# Tuning a nanobody against a DUF1870 family protein

A lysine in one strand of the target, a DUF1870 family protein from Kushneria phosphatilytica, offers its backbone to the nanobody's CDR2 loop. Nearby helices meet both CDR2 and CDR3.

Target sequence: MRARKRNGWCVVYVAGTKRAHRKQSATRKTCRSAARNAGIWHICNATRRGDAPGKTWTINKSGPLMNGKELQALRKMLMLDVSEAASHVGHVSNRTWQYWEAGRSRIPVDVEMEMEVLKQKRAERINHIEASMEGVPFEDWDKALSLKFYQRFEDYQAEHPESTLVDWRIDQAVAAWFFADGVAQLT

Starting nanobody: QVQLQESGGGLVQAGGSLRLSCAASGRTFDLKLIGWFRQAPGKEREFVATVGDIIGFTVYADFVKGRFTLSRDNAKNMVYLQMNSLKPEDTAVYYCGAQLSYSNASKEENYDYWGQGTQVTVSS

Co-folded model of the target and the binder:
């Protein structure tokens, strides 16, 4: 499978010569996210090879997924405070989590992978809401789209009884994303 | 597999309110969007509002202009359309529809299941 240009297409090779998953508005950022989801470290090196039919790819992790600054940035984007991340994601003390963010100790691979899963979950929820809005002119989104913003976990859990605290925080982050872009009302 | 049943329609004076309900039954765990369309005599079925399973996101048609509020109770598999400040032009059969995917919410072709409809009549 040939790599395609970033203009409207993302080429992702997973477990063989599969064609890229098409994204209607794929960008360089979206393309990197798709590669991460599909077996990341291998695919980015191969996307411009074009003329290698039948080539197969293996998923290969060649190093840490993120450094301490990236861990902190992602935690904040997910709206997790340190104690919540340490408890629910890391299963460690606050101090241990803070050492990871400061770059003073190595982030365990399972924590890195869980944070990538949570990042994907946030992105997928945003994409699903955007797909539902496809028929609404973009200039009308701020009047057409409404999202609940649950200030307390108890209120969220009452409507989502099997949900976790992390699920609640991801949904806060999704709602905040649309509101901050000026394209949704919060209720 | 999935059945949708509307209720709550009826006759109401202009300026009044009605609450429509849509009860979902059967294999409901895959329903992503549940929404309302309406069809006035001699007109095409038009989108009113839909609610998704993600954080209760709702999408409203422009003509709603805050008069209608859509809500979803996942525990009861119910969707409610609260219609306030009703106008004679709101007179229509209101249909509940459900999608198995997150696709263009305003396109009736994307809805996989439909109810039989409930009549709403707004008198002047």
């Amino acid at each position: 499978m040939r790599a395609r240009k970033r203009n409207g297409w993302c080429v992702v090779y997973v477990a063989g010569t599969k064609r890229a998953h098409r994204k209607q508005s794929a960008t360089r950022k979206t393309c990197r996210s798709a590669a991460r989801n599909a077996g990341i470290w291998h695919i980015c090196n191969a996307t411009r090879r074009g003329d290698a039919p039948g080539k197969t790819w293996t998923i290969n992790k060649s190093g840490p997924l993120m450094n301490g600054k990236e861990l902190q940035a992602l935690r904040k984007m997910l709206m997790l405070d340190v104690s919540e991340a340490a408890s629910h994601v890391g299963h460690v003390s606050n101090r241990t989590w803070q050492y990871w963010e400061a770059g003073r100790s190595r982030i365990p691979v399972d924590v890195e992978m869980e944070m990538e899963v949570l990042k994907q979950k946030r992105a997928e929820r945003i994409n699903h809401i955007e797909a539902s809005m496809e028929g609404v002119p973009f200039e009308d989104w701020d009047k057409a789209l409404s999202l609940k913003f649950y200030q307390r976990f108890e209120d969220y859990q009452a409507e989502h009884p099997e949900s976790t605290l992390v699920d609640w925080r991801i949904d806060q982050a999704v709602a905040a994303w649309f509101f901050a872009d000026g394209v949704a009302q919060l209720t | 597999q999935v059945q949708l049943q509307e209720s709550g329609g009826g006759l109401v004076q202009a300026g009044g309110s009605l609450r429509l309900s849509c009860a979902a039954s059967g294999r409901t765990f895959d329903l992503k969007l549940i929404g309302w369309f309406r069809q006035a005599p001699g007109k095409e079925r038009e989108f009113v509002a839909t609610v998704g399973d993600i954080i209760g996101f709702t999408v409203y048609a422009d003509f709603v202009k805050g008069r209608f509020t859509l809500s979803r109770d996942n525990a009861k598999n119910m969707v409610y359309l609260q219609m306030n400040s009703l106008k004679p032009e709101d007179t229509a059969v209101y249909y509940c529809g459900a999608q198995l995917s997150y696709s263009n919410a305003s396109k009736e072709e994307n809805y996989d299941y439909w109810g039989q409809g409930t009549q709403v009549t707004v008198s002047s």

All structures and outcomes here are computed predictions, not measurements. Numbering runs sequentially along each chain, without an antibody scheme; residues named from 125 upward are the target's, and the rest are the binder's. Each round modifies the reference, the best design so far.

## Round 1: I55L and N104D

In CDR2, I55 rests against L147, D171, V174 and A175, and forms a backbone hydrogen bond with K148. In CDR3, N104 touches E134. Predicted binding improves over the start, and both changes enter the reference.

L55 keeps those contacts and adds Y150. D104 hydrogen-bonds to the G135 backbone, despite the like charge of nearby E134. Either change could be responsible.

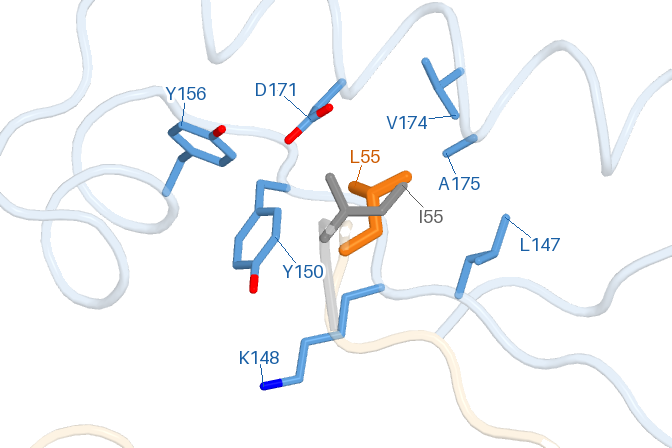
I55L near target L147, K148 and Y150, with the old side chain gray, the new one orange and target residues blue. Each close-up shows one of several predicted models, with close polar atoms joined by dashes; a bond that most other predictions lack is treated as absent in the text.

## Round 2: L55G

L55 sits in a pocket formed by L147, Y150, D171, V174 and A175. The modelled consequence is a loss of binding. Glycine only grazes the site, and neighboring I54 loses H128 and I129, suggesting that leucine also steadies the loop.

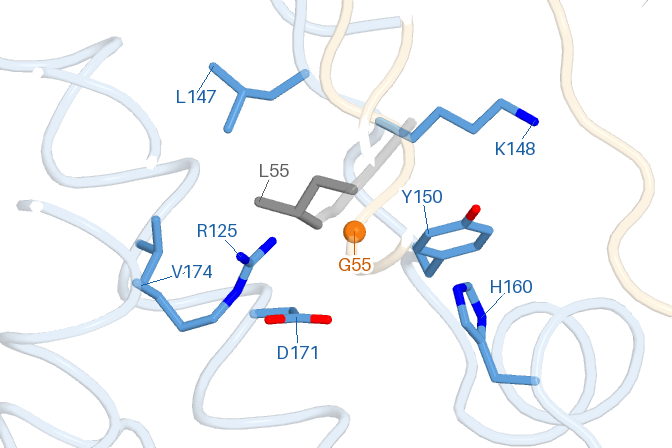
L55G among target L147, Y150, D171 and V174.

## Round 3: L55K and D104E

L55 fills its pocket, while D104 meets E134 and G135. Predicted binding is severely impaired. No reliable arrangement of the complex emerges; burying lysine's charge is a plausible cost, though E104 may contribute.

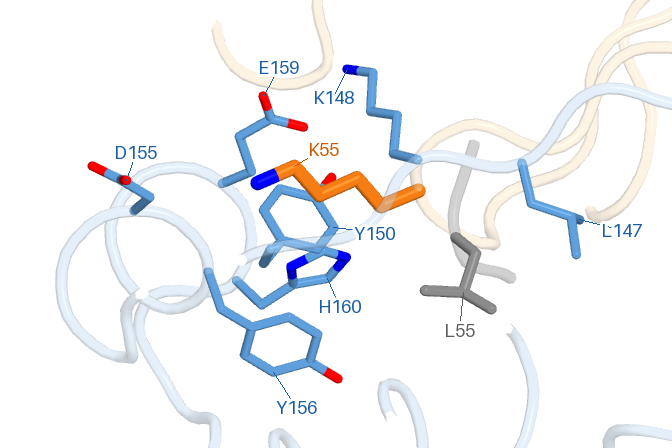
L55K laid onto the reference pose, near target L147, K148 and Y150.

## Round 4: L33D and F57Y

L33, in CDR1, brushes S132. F57, in CDR2, lies against I129, S132, L145 and L147. Computed binding after these changes is reduced.

Both new residues hydrogen-bond to S132, and Y57 retains the ring's contacts. The bonds may not repay the cost of stripping water from polar groups.

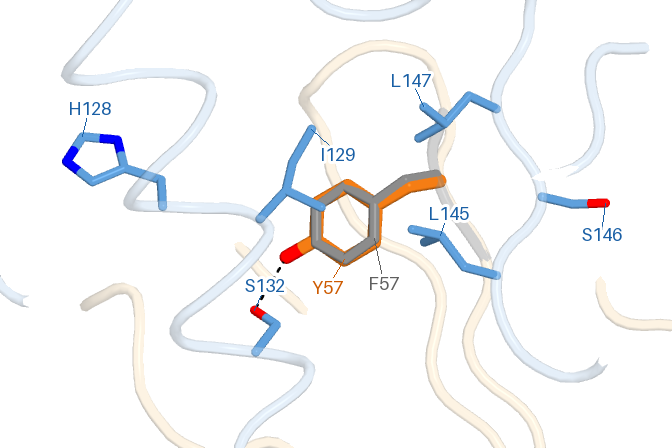
F57Y beside target I129, S132, L145 and L147.

## Round 5: S103K

S103, in CDR3, scarcely reaches A131 and S132. With this change, the complex is expected to form about as readily, and the reference stands. Lysine makes equally little contact, which probably explains the tolerance.

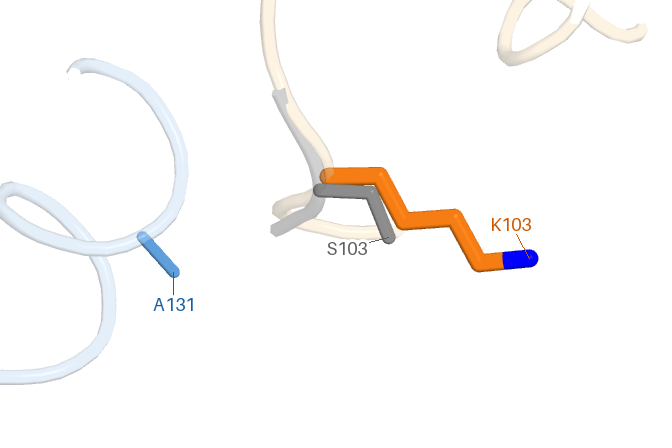
S103K near target A131.

## Round 6: L55Y

L55 combines pocket contacts with the backbone bond to K148. For tyrosine, predicted binding is much lower.

Y55 instead meets R125 and H128, hydrogen-bonding to the latter, while I54 loses its hold on R125, H128 and I129. The ring seems too large for the pocket.

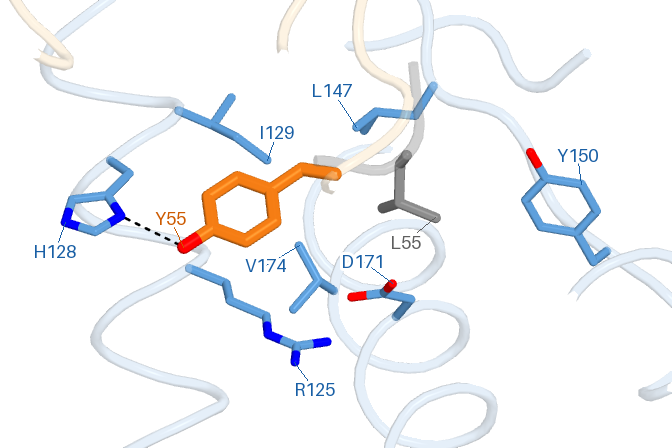
L55Y with target R125, H128, L147 and Y150.

## Round 7: S103T and S106D

Both CDR3 serines are peripheral: S103 skims A131 and S132, and S106 skims G135. Modelled binding deteriorates against the reference.

T103 stays marginal, D106 settles against G135, and binder D104 and A105 gain contacts. These additions do not explain the decline.

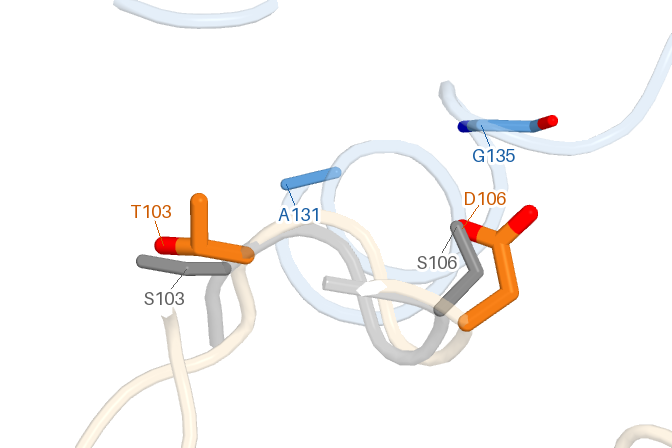
S103T and S106D near target A131 and G135.

## Round 8: F57Y and D104Y

F57 covers the patch around I129 and L145, and D104 bonds to G135. The predicted result is a large loss, with no dependable placement of the binder. Both variants containing F57Y fare poorly, but neither isolates its added hydroxyl.

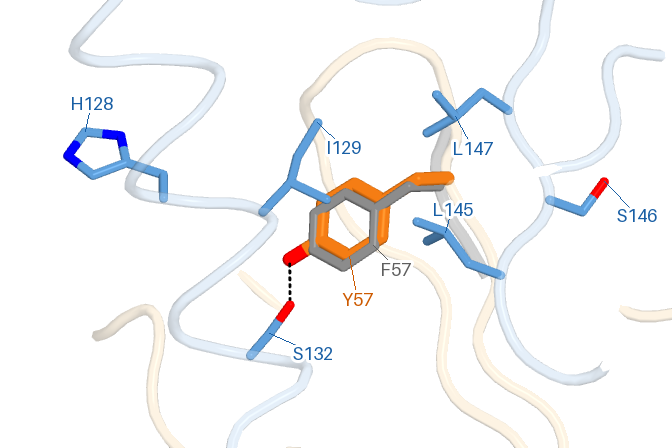
F57Y near target I129, L145 and L147.

## Round 9: L55K and D104T

L55 touches nonpolar L147, V174 and A175, while D104 adjoins E134. Binding is predicted to be badly impaired, and the geometry is too uncertain to interpret. The parallel with round 3 casts suspicion on lysine, although both rounds also remove D104.

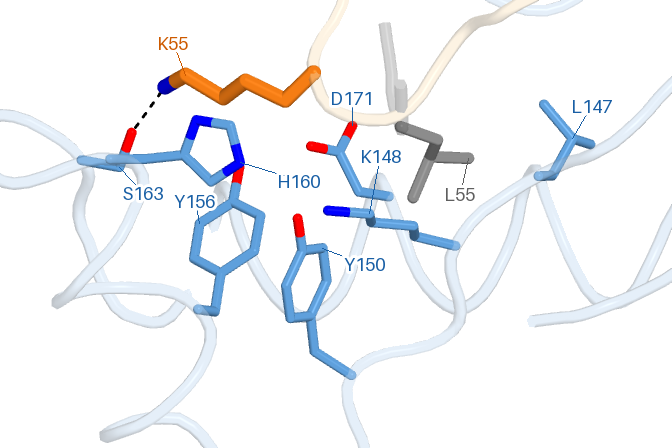
L55K near target L147, Y150 and D171.

## Round 10: Y102S

Y102, in CDR3, leans on H128. After the change, computed binding is reduced.

Serine still touches H128 and hydrogen-bonds to it. Binder K32, L33 and D53 gain contacts, but L55 loses Y150. The broad ring may support a fit that these new contacts cannot replace.

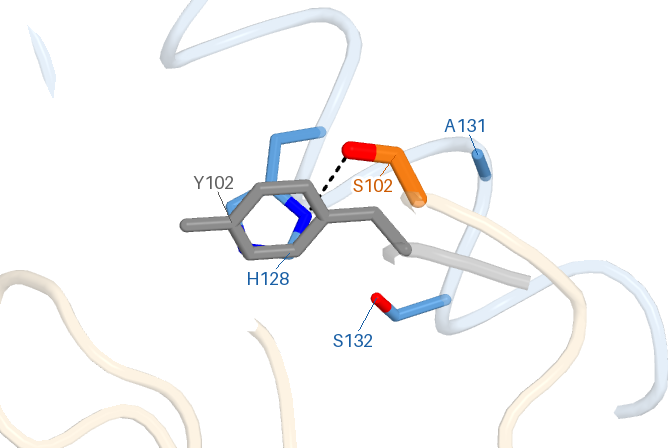
Y102S beside target H128, A131 and S132.

## Round 11: I54F and Y102Q

I54 lies along a target helix at R125, H128 and I129, sharing H128 with Y102. The altered complex is expected to form far less readily.

Both replacements keep their partners, yet L55 loses Y150 and A175. Perhaps the bulkier F54 shifts the loop, though replacing Y102 alone also costs the Y150 contact.

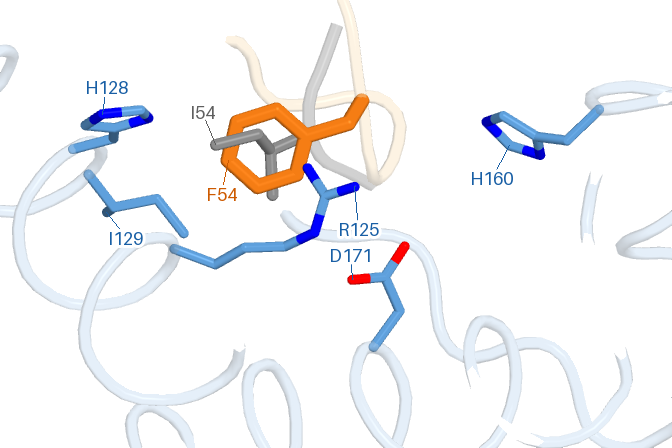
I54F against target R125, H128 and I129.

## Round 12: G56D

G56, in CDR2, makes only glancing contact with S146. For aspartate, predicted binding is higher, and D56 joins the reference.

The new side chain rests against K148 and forms a salt bridge with it. That attraction apparently outweighs repulsion from nearby E159.

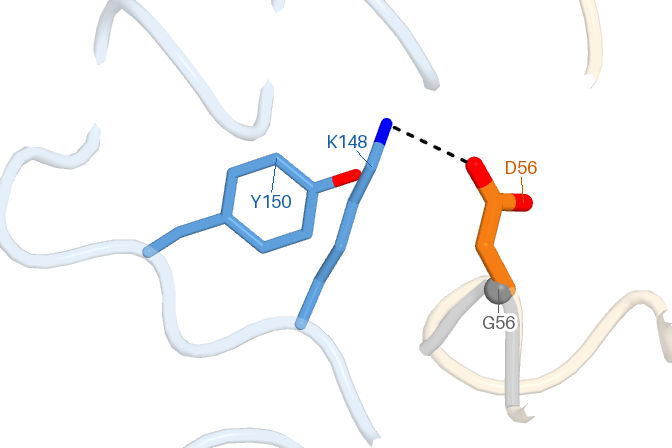
G56D beside target K148 and Y150.

## Round 13: T58K and Y102N

T58, in CDR2, pairs backbone to backbone with S146, while Y102 contacts H128. Modelled binding deteriorates sharply.

K58 keeps the backbone bond, and N102 touches H128 and bonds to S132, but the D56 salt bridge disappears. An extra positive charge near K148 could interfere, and losing the tyrosine ring may add to the cost.

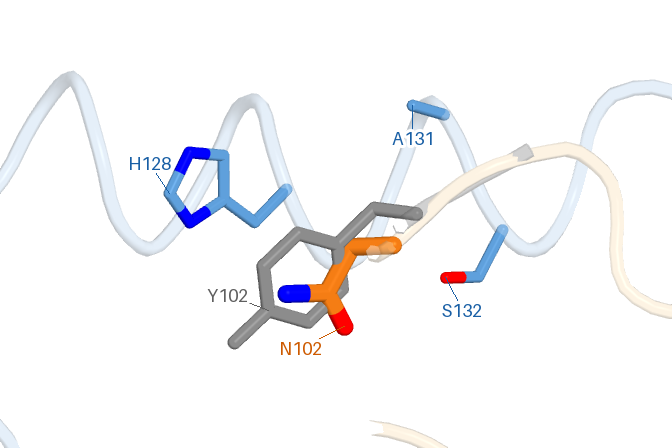
Y102N near target H128, A131 and S132.

## Round 14: L55I

In the current reference, L55 touches Y150, D171, V174 and A175. Restoring isoleucine brings a predicted loss.

I55 keeps the K148 backbone bond and picks up L147 but gives up Y150 and V174, while D56 gains a bond to Y150. Leucine, branching farther from the backbone, seems to fit better, supporting a role for it in round 1.

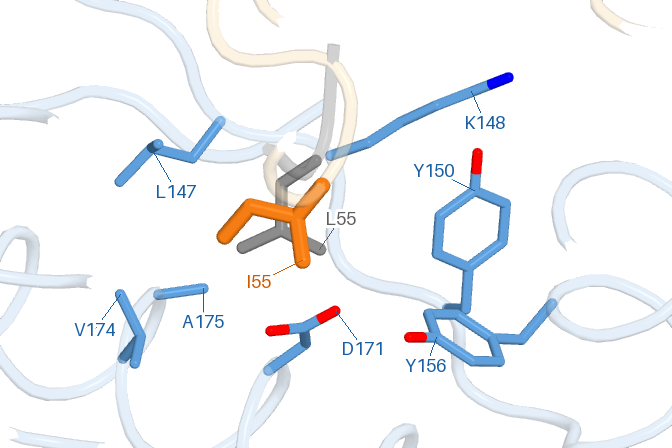
L55I among target L147, Y150, V174 and A175.

## Round 15: I54S and D56W

I54 covers R125, H128 and I129, and D56 pairs with K148. Computed binding is impaired.

S54 hardly reaches the target. W56 contacts K148 and H160 and hydrogen-bonds to Y150 and E159, but L55 loses Y150 and A175. The new interactions probably cannot offset the lost packing and salt bridge.

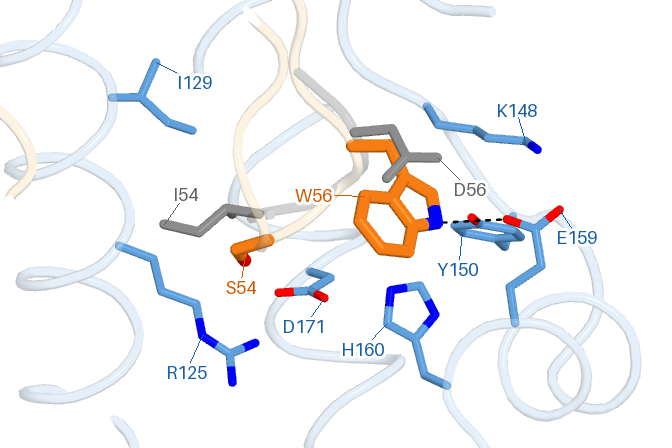
I54S and D56W with target R125, K148, Y150 and E159.

## Round 16: T58S and D104H

T58 bonds to the S146 backbone, and D104 to that of G135. After these changes, predicted binding is reduced.

S58 preserves its bond. H104 touches E134 and G135, now bonding to the E134 backbone. The exchanged bond may matter, but the contacts offer no clear explanation.

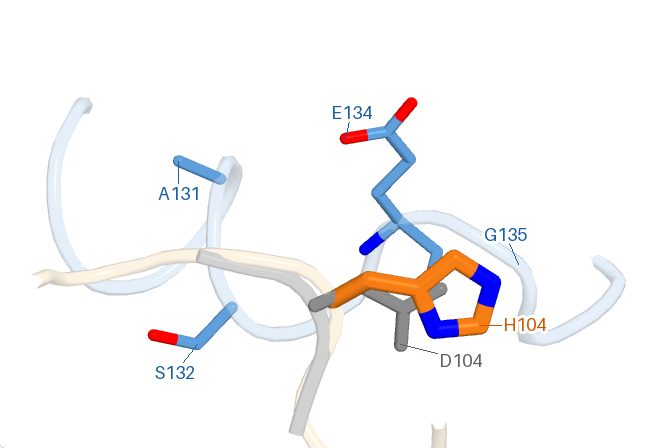
D104H beside target E134 and G135.

## Round 17: I54D and F57D

I54 and F57 share I129, and F57 also covers L145 and L147. With two aspartates, the complex is expected to form far less readily. No trustworthy pose results, plausibly because charged groups suit this greasy surface poorly.

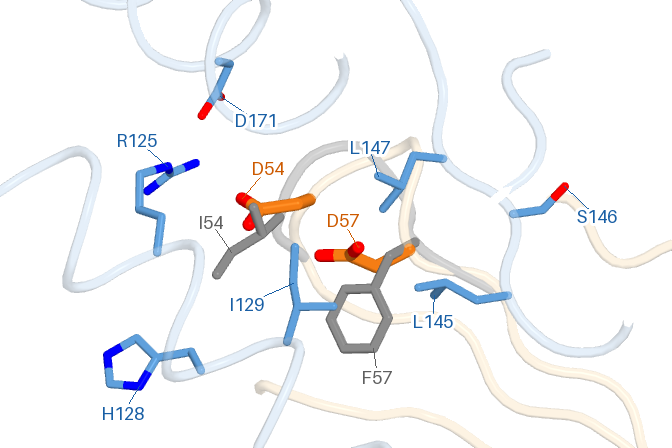
I54D and F57D laid onto the reference pose, near target R125, I129, L145 and L147.

## Round 18: S103K and S106L

S103 lightly touches A131 and S132, and S106 just reaches G135. For this pair, predicted binding is higher, and both changes are kept.

K103 remains peripheral, L106 nestles against G135 and V136, and Y102 gains a backbone bond with S132. Since S103K alone is neutral on an earlier reference, leucine's nonpolar contact is the likelier cause, though the two may cooperate.

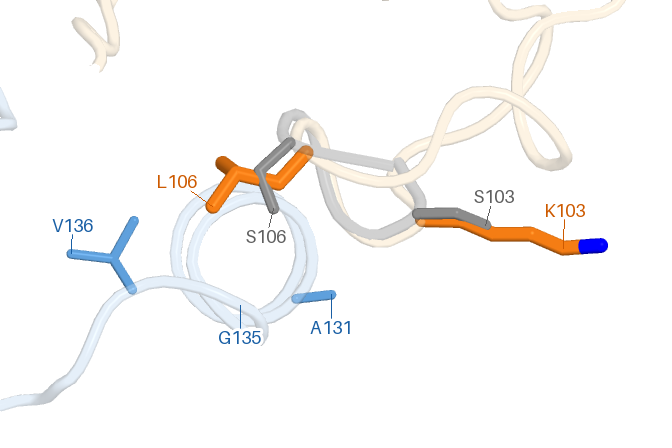
S103K and S106L near target A131, G135 and V136.

## What this target wants

The best design carries I55L, G56D, S103K, N104D and S106L. It has a confidently modelled interface and is predicted to bind far better than the start.

Final sequence: QVQLQESGGGLVQAGGSLRLSCAASGRTFDLKLIGWFRQAPGKEREFVATVGDILDFTVYADFVKGRFTLSRDNAKNMVYLQMNSLKPEDTAVYYCGAQLSYKDALKEENYDYWGQGTQVTVSS

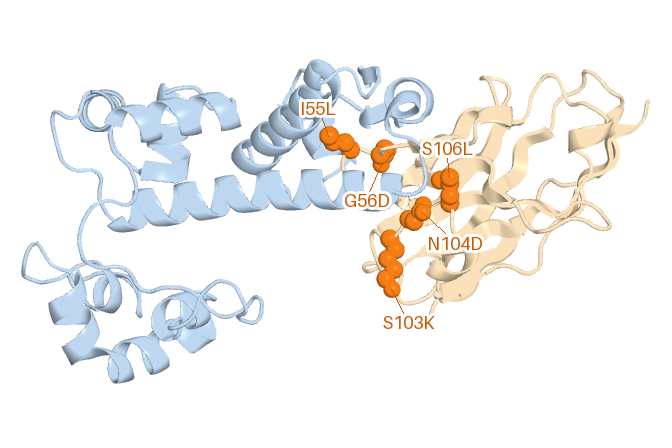
The final complex, with the target pale blue, the binder pale orange and side chains that differ from the start as orange spheres.

The predictions favor a hydrophobic CDR2 core: I54 on the helix, L55 in the pocket beside Y150 and V174, and F57 over I129, L145 and L147. Backbone bonds from binder positions 55, 58 and 60 align the chains, and an aspartate at 56 complements K148. In CDR3, they favor tyrosine at 102 against H128 and, less certainly, aspartate at 104 and leucine at 106. Position 103 accepts serine or lysine.

They disfavor emptying or overfilling the pocket at 55 and shrinking Y102. Paired changes also argue against charge at 54, 55 or 57. Extra hydrogen bonds appear to be a poor trade for well-fitted nonpolar contact.